# Engineering a nanobody against an Immunity protein 45 domain

The target is an Immunity protein 45 domain-containing protein from Gammaproteobacteria.

Target sequence: MAKWQKLIEFKQDTIRLGAVLRLPAQYPYESVVEFMVFEPNDSCYGLGLMVRSGYKAGLTLVILPLESQPTNQRGLSTQWLITNWQKWVYPNCPVKQVWINEWPKKPKLPK

Starting nanobody (both chains are numbered sequentially): QVQLQESGGGLVQAGGSLRLSCTVSGRTDRGVALGWFRQAAGKGREFVAAMSWQDGSTYHTDSVKGRFTISKDSAKNTMYLQMNSLKPEDTAVYYCAHIRTSSFNFDEDLFDNWGQGTQVTVSS

Backbone model:
């Protein structure tokens, strides 16, 4: 069952497309923001993070460098993300406060 | 690839104004931001100002706040840096570059596709 867990305790070597990061934030975001891993479709770069929530939803947060990828494959290295969180992603939130859910709950149509 | 071309530099007296231009060509939609850096002789590159392509948000370093204004003309794929009330300490080579993040970390590693630079010289 997919659950929220601390990013720093996440044991998988890679983070998949569509994975969601949830963290405390401040202006210009709401008090909690979500970022989602996405494919920018550019082989000169790694994967990207976009804002998933709030007034900034849909905007690109960052396009990550090639070294963010696991060796010899397209993806996002968990260890690289943890190590480089402060420089590349969001310095206003320590990486130890970030939660990850790789498998967001499957949506259902409202009744 | 995105290519950037700066223009508008020159010699100006203290108190004067200049407008720098940065024209974007090639792939024009990287989806994040564009910014200005400057490098004075014998010093490292210093962040000046940036603008998000996505929502028009801007940031200026403290030493230029109130004097420099960043703007864009989307039809011409051009970003401008209007520099007013110029001081001798603004003398530098000015570069534009693409910024890969909308977070407010202006480390050089987060920037790419640098232009060749344009010289601004402010005489007293």
């Amino acid at each position: 069952m997919a659950k929220w867990q601390k990013l720093i305790e996440f044991k998988q070597d890679t983070i998949r497309l569509g994975a969601v990061l949830r963290l405390p934030a401040q202006y210009p975001y709401e008090s909690v923001v979500e970022f989602m891993v996405f494919e920018p479709n550019d082989s000169c770069y790694g994967l990207g993070l976009m804002v998933r929530s709030g007034y900034k939803a849909g905007l690109t947060l960052v396009i990550l460098p090639l070294e963010s990828q696991p060796t010899n494959q397209r993806g996002l290295s968990t260890q690289w993300l943890i190590t480089n969180w402060q420089k590349w992603v969001y310095p206003n939130c320590p990486v130890k406060q970030v939660w990850i859910n790789e498998w967001p709950k499957k949506p259902k149509l409202p009744k | 690839q995105v290519q950037l071309q700066e223009s508008g530099g020159g010699l100006v007296q203290a108190g004067g104004s200049l407008r720098l231009s940065c024209t974007v060509s090639g792939r024009t939609d990287r989806g994040v931001a564009l910014g200005w850096f400057r490098q004075a002789a014998g010093k490292g590159r210093e962040f000046v100002a940036a603008m998000s392509w996505q929502d028009g948000s801007t940031y200026h370093t403290d030493s230029v706040k109130g004097r420099f204004t960043i703007s864009k003309d989307s039809a011409k794929n051009t970003m401008y840096l209007q520099m007013n009330s110029l001081k001798p300490e603004d003398t530098a080579v000015y570069y534009c570059a693409h910024i890969r993040t909308s977070s407010f970390n202006f480390d050089e590693d987060l920037f790419d596709n640098w232009g060749q630079g344009t010289q601004v010289t402010v005489s007293s």

All structures and binding effects here are computed, not measured.

## Mutant 1

The starting nanobody is the first reference. The swap is Phe111 to Ala, in CDR3, where the phenylalanine has no steady contact with the target. Due to this swap, the predicted interaction is reinforced, and the mutant becomes the reference. Alanine makes no lasting contact either, and binder Asp107 stops packing on target Lys87, so the contacts leave the gain unexplained.

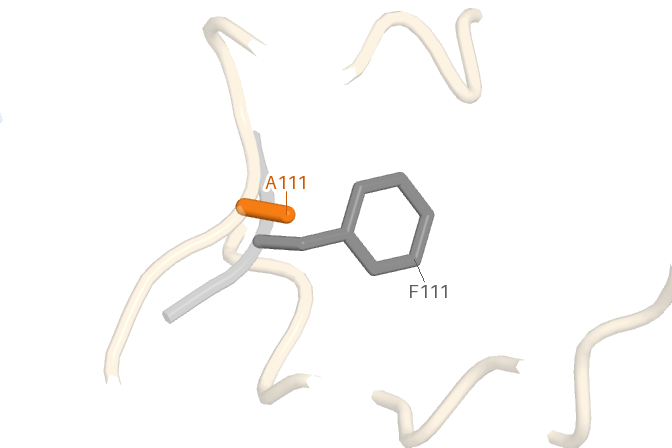
Phe111 to Ala, with the old side chain gray and the new one orange; target residues, blue in the close-ups, are too distant to appear here. The close-ups each come from a single predicted structure, whose polar contacts are dashed; a bond that most other predictions lack is treated as absent in the text.

## Mutant 2

Binder Asp109, in CDR3, packs against target Lys87 and forms a salt bridge with it. Swapping Asp109 to Glu is predicted to preserve affinity, and the reference stays. Glutamate keeps both interactions, probably because the flexible lysine can accommodate a longer acid.

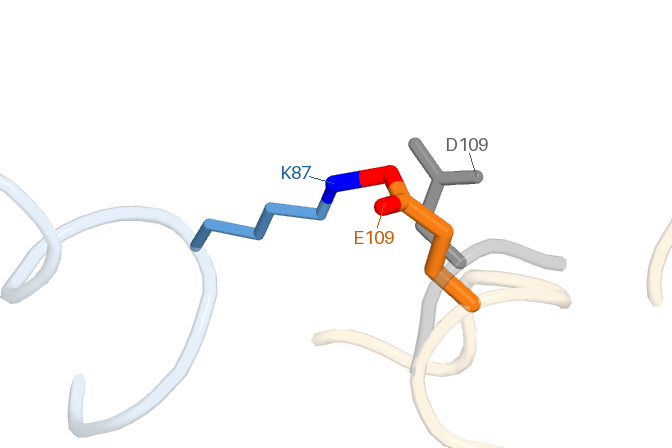
Asp109 to Glu, beside target Lys87.

## Mutant 3

This mutant combines Arg27 to Ile in CDR1 with Asn105 to Leu, Leu110 to Val and Asp112 to Asn in CDR3. On the target, Arg27 grazes Asn41 and Asp42, Asn105 hydrogen-bonds to the Lys87 backbone, Leu110 packs on Lys87 and Trp88, and Asp112 brushes Tyr45.

The binder's modelled hold is weaker, so the swaps are dropped. Val110 and Asn112 keep their predecessors' contacts, Ile27 has no steady partner, and Leu105 trades the hydrogen bond for packing on target Pro91. The lost polar contacts may be responsible, though no swap is tested alone.

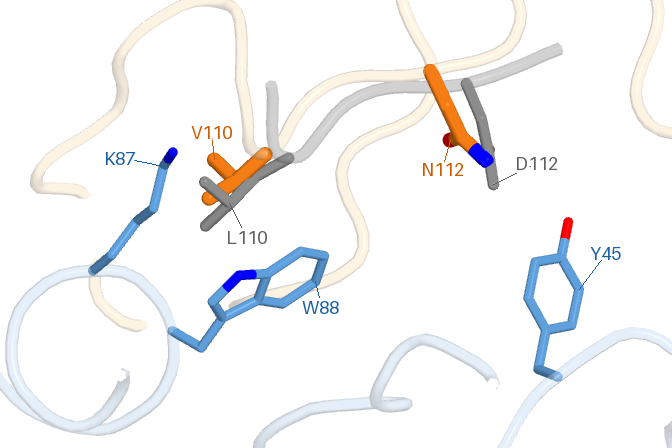
Leu110 to Val and Asp112 to Asn, with target Tyr45, Lys87 and Trp88.

## Mutant 4

The swaps are Gln54 to Glu in CDR2, and Thr101 to Arg, Ser102 to His and Phe104 to His in CDR3. Gln54 packs on target Leu59 and Thr60 and bonds to the Thr60 backbone. Thr101 rests on target Val62, Ser102 hydrogen-bonds to the target Leu61 backbone, and Phe104 has no steady partner.

Due to these swaps, the computed interaction is undermined, and the reference stands. Glu54 adds a bond to Thr60, and His104 grazes target Asn92. Arg101 bonds to the target Lys87 backbone while binder Asn105 lets go of it. His102 keeps the backbone pairing with Leu61 but exchanges its side-chain bond for packing. Larger residues may fit poorly along this target strand.

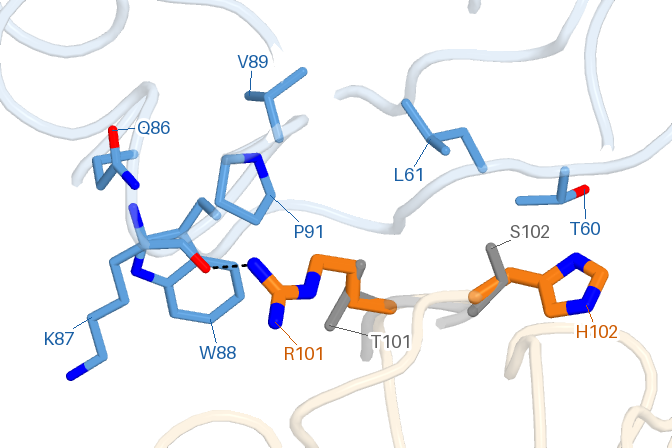
Thr101 to Arg and Ser102 to His, near target Thr60, Leu61, Lys87 and Trp88.

## Mutant 5

Here Gly31 to Leu in CDR1 and Tyr59 to Phe in CDR2 accompany Ser102 to Asn. Of the old residues, only Ser102 steadily touches the target, at the Leu61 backbone.

Compared with the reference, the combination is predicted to enhance affinity, and all three swaps carry forward. Asn102 keeps the backbone pairing, packs on target Leu59 and bonds to the target Thr60 backbone. Elsewhere, binder Arg27, Arg30 and Gln54 gain polar contacts with target Asp42, Pro40 and Thr60, respectively. Since Leu31 and Phe59 have no steady partners, the reach of the asparagine amide is a plausible, though unisolated, cause.

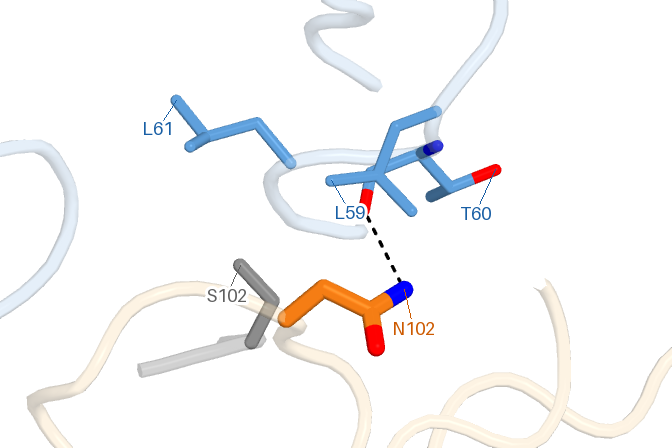
Ser102 to Asn, against target Leu59, Thr60 and Leu61.

## Mutant 6

Binder Asp112 now packs on target Tyr45 and hydrogen-bonds to it. In the Asp112 to Ser variant, the predicted hold is stronger, making this the reference. Serine keeps only the packing, and binder Arg27 loses its salt bridge to target Asp42. These losses do not explain a gain, although a neutral residue may be cheaper to shield from water than a charged one.

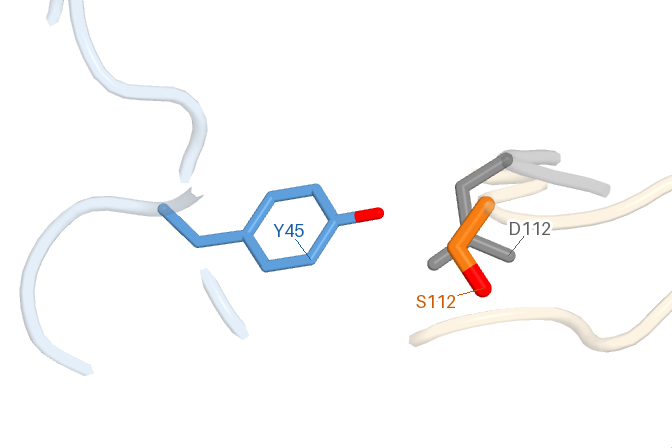
Asp112 to Ser, beside target Tyr45.

## Mutant 7

Asp29 to Phe and Leu31 to Ala alter CDR1 residues with no steady contacts, while Phe104 to Gly replaces a ring that now packs on target Pro28. Due to these swaps, the modelled interaction is undermined, and none is kept. None of the new residues holds a contact, and several others shift, with binder Asp55 leaving target Leu59. Losing the ring and loosening CDR3 with glycine could both contribute.

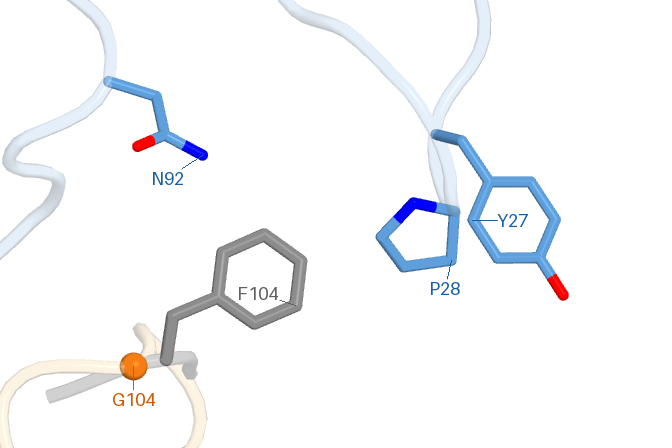
Phe104 to Gly, with target Tyr27, Pro28 and Asn92.

## Mutant 8

Asn102 to Gly joins three reversions: Leu31 to Gly, Ala111 to Phe and Ser112 to Asp. Asn102 engages target Leu59 through Leu61, Ser112 packs on target Tyr45, and the other two lack steady partners.

The set is predicted to reduce affinity sharply and is discarded. Gly102 retains only the backbone pairing with Leu61, Asp112 merely brushes Tyr45, and binder Arg100 loosens from target Ile63. The loss probably reflects both the missing amide and the reversal of favorable swaps at 111 and 112.

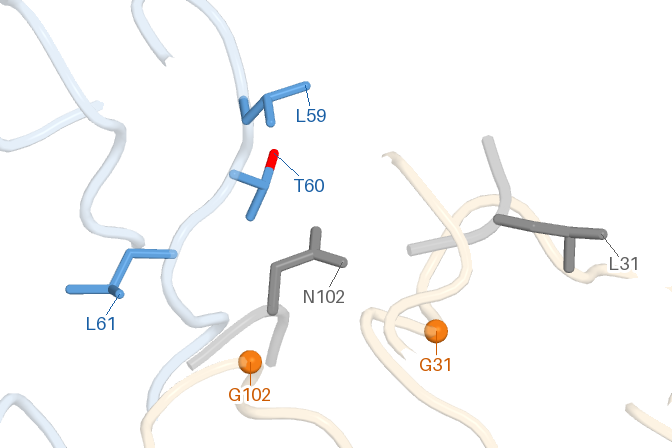
Asn102 to Gly and Leu31 to Gly, with target Leu59, Thr60 and Leu61.

## Mutant 9

Asp109 to Ile replaces the binder acid that pairs with target Lys87. In this variant, the computed hold is weaker, and the reference is retained. Isoleucine packs on target Lys87 and Trp88 but cannot form a salt bridge. In this pose, charge pairing appears to be worth more than added hydrophobic contact.

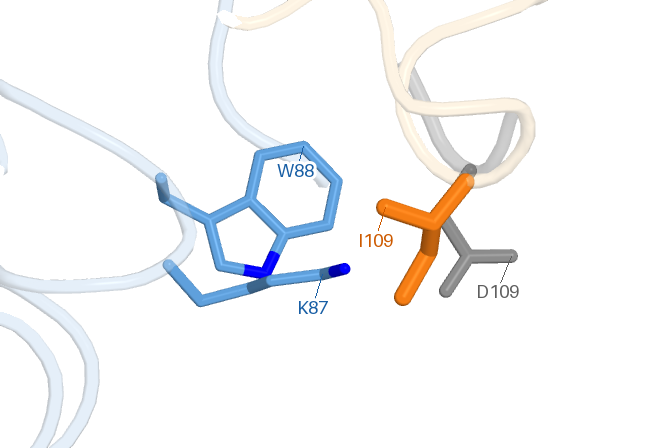
Asp109 to Ile, with target Lys87 and Trp88.

## Mutant 10

The swaps are Arg30 to Tyr, Asp55 to Ser, Arg100 to His and Leu110 to Ser, spanning all three CDRs. On the target, Arg30 grazes Pro40 and Asn41, and Asp55 forms a salt bridge with Lys56 and packs on Leu59. Arg100 packs on Tyr45 and Ile63 and bonds to the Ile63 backbone, while Leu110 rests on Trp88.

Due to these swaps, the predicted interaction is severely undermined, and they are set aside. Tyr30 packs on target Phe38, Pro40 and Asn41, and His100 keeps most of the arginine's contacts. However, Ser55 loses the salt bridge and Ser110 loses Trp88, which likely outweighs the new packing.

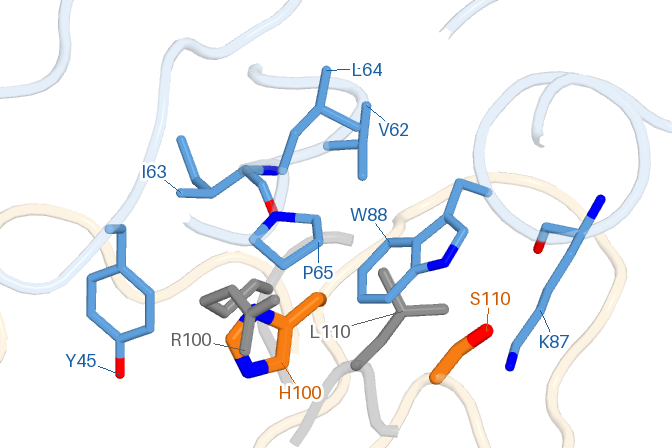
Arg100 to His and Leu110 to Ser, near target Tyr45, Ile63, Lys87 and Trp88.

## Mutant 11

Asp109 to Glu returns on the current reference, where the aspartate still pairs with and packs on target Lys87. The swap is predicted to preserve affinity and is not adopted. Glutamate keeps the salt bridge and packs on target Trp88 instead, suggesting that charge matters more than length here.

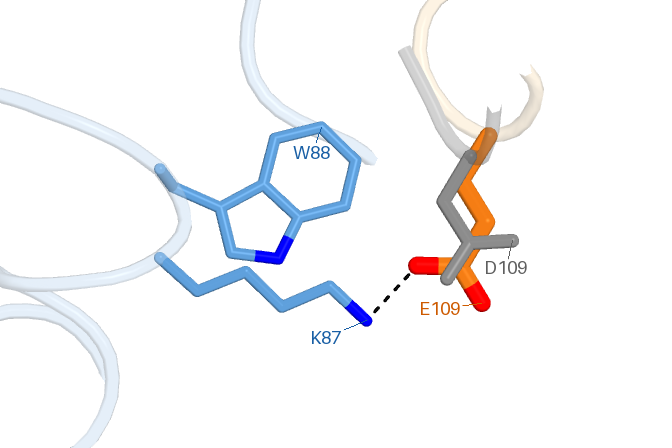
Asp109 to Glu, with target Lys87 and Trp88.

## Mutant 12

Arg100 to Gly removes a CDR3 side chain that lies against target Tyr45 and Ile63. In this variant, the modelled hold is much weaker, so the reference stays. Glycine only skims target Leu61 through Ile63, and the hydrogen bonds to Ile63 disappear. Binder Val32, Asp109 and Ser112 also lose packing, suggesting that arginine braces this particular arrangement of the loops.

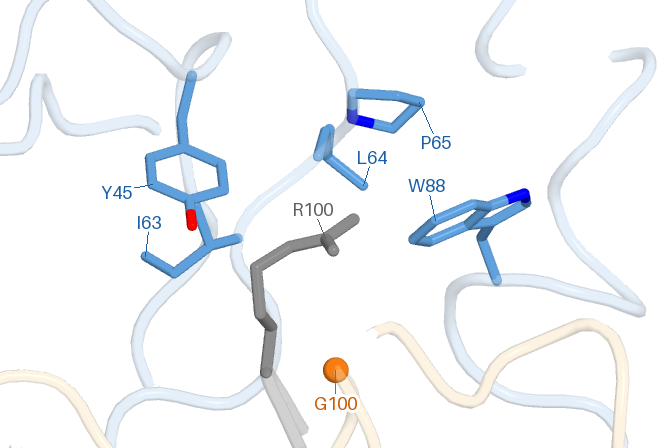
Arg100 to Gly, near target Tyr45, Ile63, Pro65 and Trp88.

## Mutant 13

This mutant carries Phe59 to Tyr, Thr101 to Gly and Asn102 to Pro. Binder Phe59 has no steady contact, Thr101 bonds to the target Leu61 backbone and packs on Val62, and Asn102 engages target Leu59 through Leu61.

Due to these swaps, the computed interaction is greatly undermined, and none carries forward. Gly101 scarcely touches the strand. Pro102 packs on target Leu61, Val62 and Trp88 but makes no hydrogen bonds. Proline lacks a backbone NH, which probably helps break the pairing with the strand's edge.

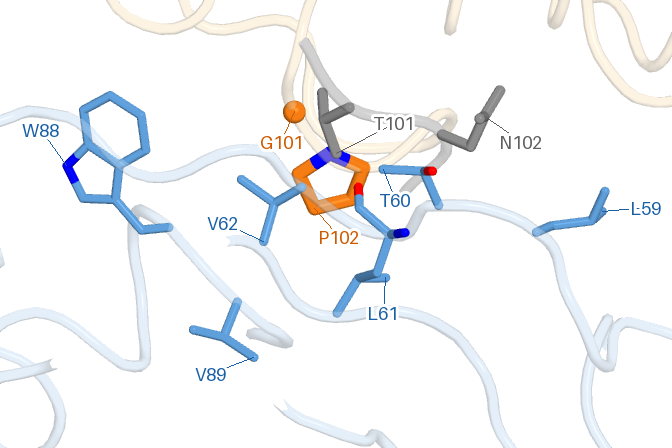
Asn102 to Pro and Thr101 to Gly, along target Leu59 to Val62 and near Trp88.

## Mutant 14

The swaps are Val32 to Ile in CDR1, and Arg100 to Gly, Asp107 to Ser and Asp109 to Glu in CDR3. On the target, Val32 packs on Thr60, Arg100 holds Tyr45 and Ile63, Asp107 grazes Lys87, and Asp109 pairs with that lysine.

Compared with the reference, the combination is predicted to enhance affinity, and it becomes the new reference. The binder shifts its pose. Ile32 still packs on Thr60, but Gly100 only skims the strand, and Ser107 and Glu109 have no steady partners. Binder Arg27 regains its salt bridge with target Asp42, despite binder Asp29 approaching that same acid. Binder Phe104 now nestles among target Pro28, Tyr29, Lys56 and Leu59.

Gly100, costly alone, is thus tolerated in this company, perhaps because the new pose relies on other contacts. No single swap can be credited.

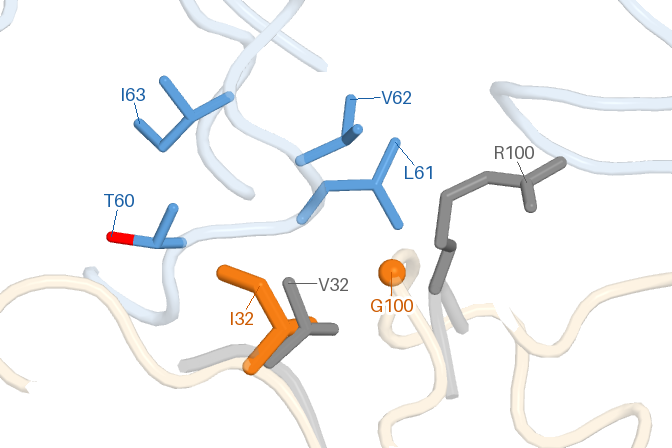
Arg100 to Gly and Val32 to Ile beside target Thr60 to Ile63, with the old binder laid onto the new pose.

## Mutant 15

Ile32 to Met is combined with Asn102 to Asp, Ser103 to Thr and Asn105 to Glu. On the target, Ile32 touches Thr60, Asn102 engages Tyr29 and Leu59 through Leu61, Ser103 packs on Tyr90, and Asn105 packs on Pro91 and bonds to Asn92.

The predicted hold is far weaker, and the swaps are dropped. The complex cannot be modelled reliably, so the new contacts are unknown. One possibility is that acids fit poorly where neutral amides could donate hydrogen bonds.

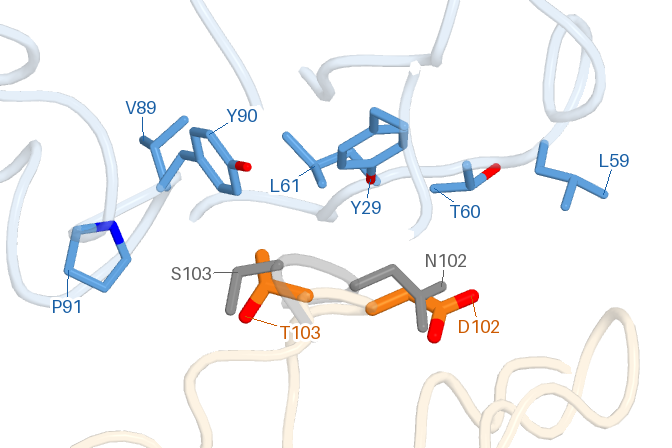
Asn102 to Asp and Ser103 to Thr, with target Tyr29, Leu59 to Leu61 and Tyr90.

## Mutant 16

The swaps are Arg30 to Leu, Ile32 to Phe and Phe104 to Leu. Arg30 packs on target Pro40 and bonds to its backbone, Ile32 rests on target Thr60, and Phe104 fills the site around target Pro28 and Tyr29.

Due to these swaps, the modelled interaction is badly undermined, and the reference stands. No dependable pose emerges. Crowding at 32, a lost bond at 30 and poorer filling at 104 are only conjectures.

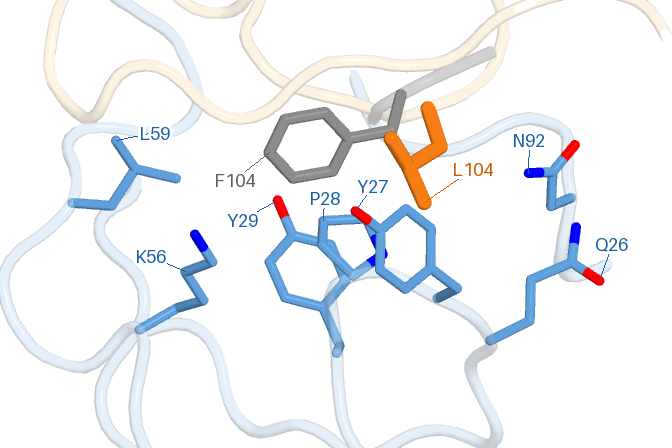
Phe104 to Leu, among target Pro28, Tyr29, Lys56 and Leu59.

## Mutant 17

Binder Asp55 forms a salt bridge with target Lys56 and packs on target Leu59. Swapping Asp55 to Thr is predicted to reduce affinity steeply, and aspartate stays. Threonine hardly reaches either partner, and binder Arg30 slips from target Pro40. Together with the earlier serine variant, this suggests that the negative charge anchors CDR2.

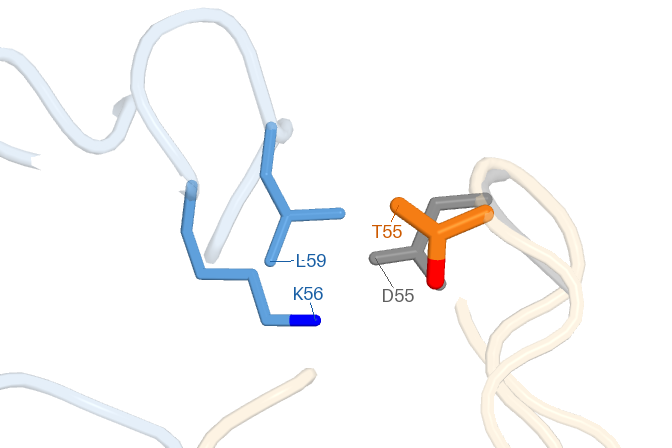
Asp55 to Thr, with target Lys56 and Leu59.

## Mutant 18

Asn102 to Ile replaces the binder residue that hydrogen-bonds to target Tyr29, Thr60 and Leu61 and packs on Leu59 and Leu61. In this variant, the computed hold is much weaker, and asparagine is retained. Isoleucine keeps only the contacts with Leu61, while binder Gln54 loses bonds to target Gly58 and Thr60. A branched hydrocarbon cannot bond to the exposed backbone, which probably unsettles the surrounding polar network.

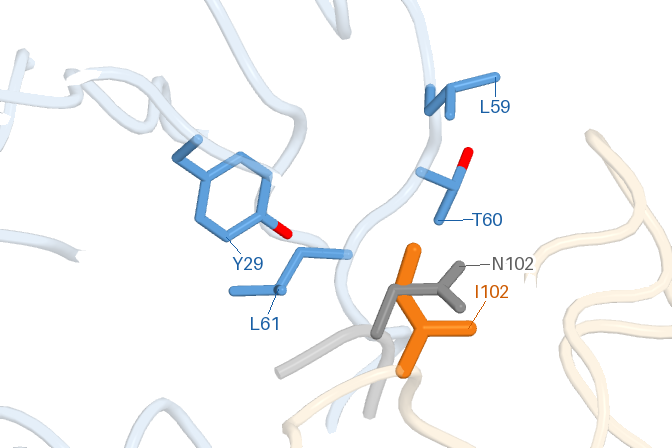
Asn102 to Ile, with target Tyr29, Leu59, Thr60 and Leu61.

## Mutant 19

Binder Phe104 packs on target Pro28, Tyr29, Lys56 and Leu59. Due to a swap of Phe104 to Trp, the predicted interaction is heavily undermined, and the reference stays. Tryptophan keeps only Pro28, and binder Asn105 loses its bond to target Asn92. The larger ring seems unable to enter the space that phenylalanine fills.

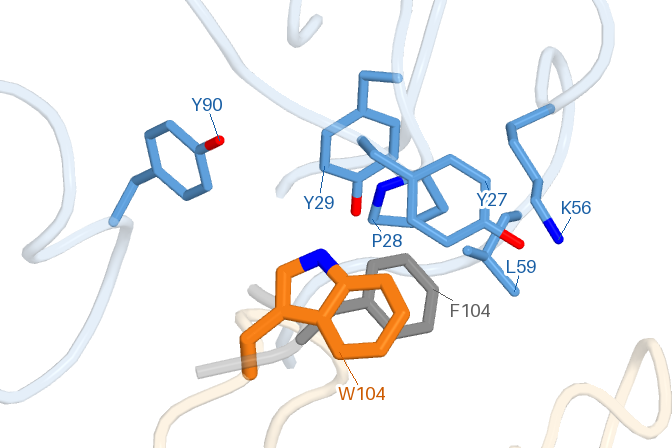
Phe104 to Trp, near target Pro28, Tyr29, Lys56 and Leu59.

## What the target wants from a binder

The best design is mutant 14, with a confidently modelled interface and predicted binding far better than the start. It carries Gly31 to Leu, Val32 to Ile, Tyr59 to Phe, Arg100 to Gly, Ser102 to Asn, Asp107 to Ser, Asp109 to Glu, Phe111 to Ala and Asp112 to Ser.

Final sequence: QVQLQESGGGLVQAGGSLRLSCTVSGRTDRLIALGWFRQAAGKGREFVAAMSWQDGSTFHTDSVKGRFTISKDSAKNTMYLQMNSLKPEDTAVYYCAHIGTNSFNFSEELASNWGQGTQVTVSS

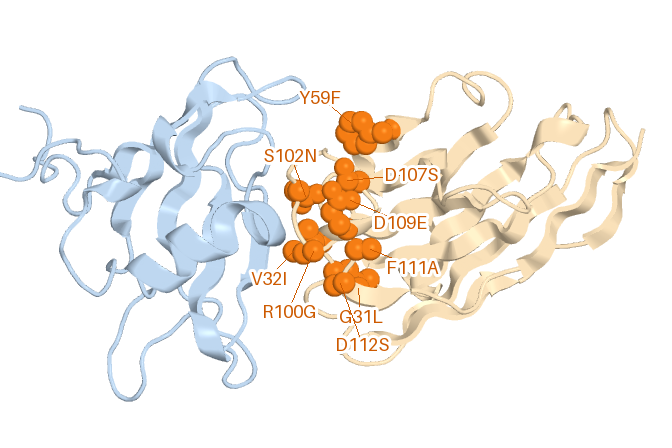
The final complex, with the target pale blue, the binder pale orange and side chains that differ from the start as orange spheres.

The predictions favor three features most clearly: asparagine at binder 102 to bond with the backbone of target Thr60 and Leu61, phenylalanine at 104 to fit among target Pro28, Tyr29, Lys56 and Leu59, and aspartate at 55 to pair with target Lys56.

Less directly tested support comes from binder Arg27 and Arg30 at the target's Pro40 to Cys44 loop, Ile32 and Gln54 at target Thr60, and the small polar residues Thr101, Ser103 and Asn105 near target Trp88 to Asn92. Small, neutral residues are favored at binder 111 and 112. Arginine at 100 and a salt bridge from 109 matter in the earlier pose, but the final one does without both.

The predictions argue against hydrophobic or backbone-disrupting residues at 102, a larger ring at 104 and loss of charge at 55. They also warn against judging a swap apart from its neighbors and the pose they produce.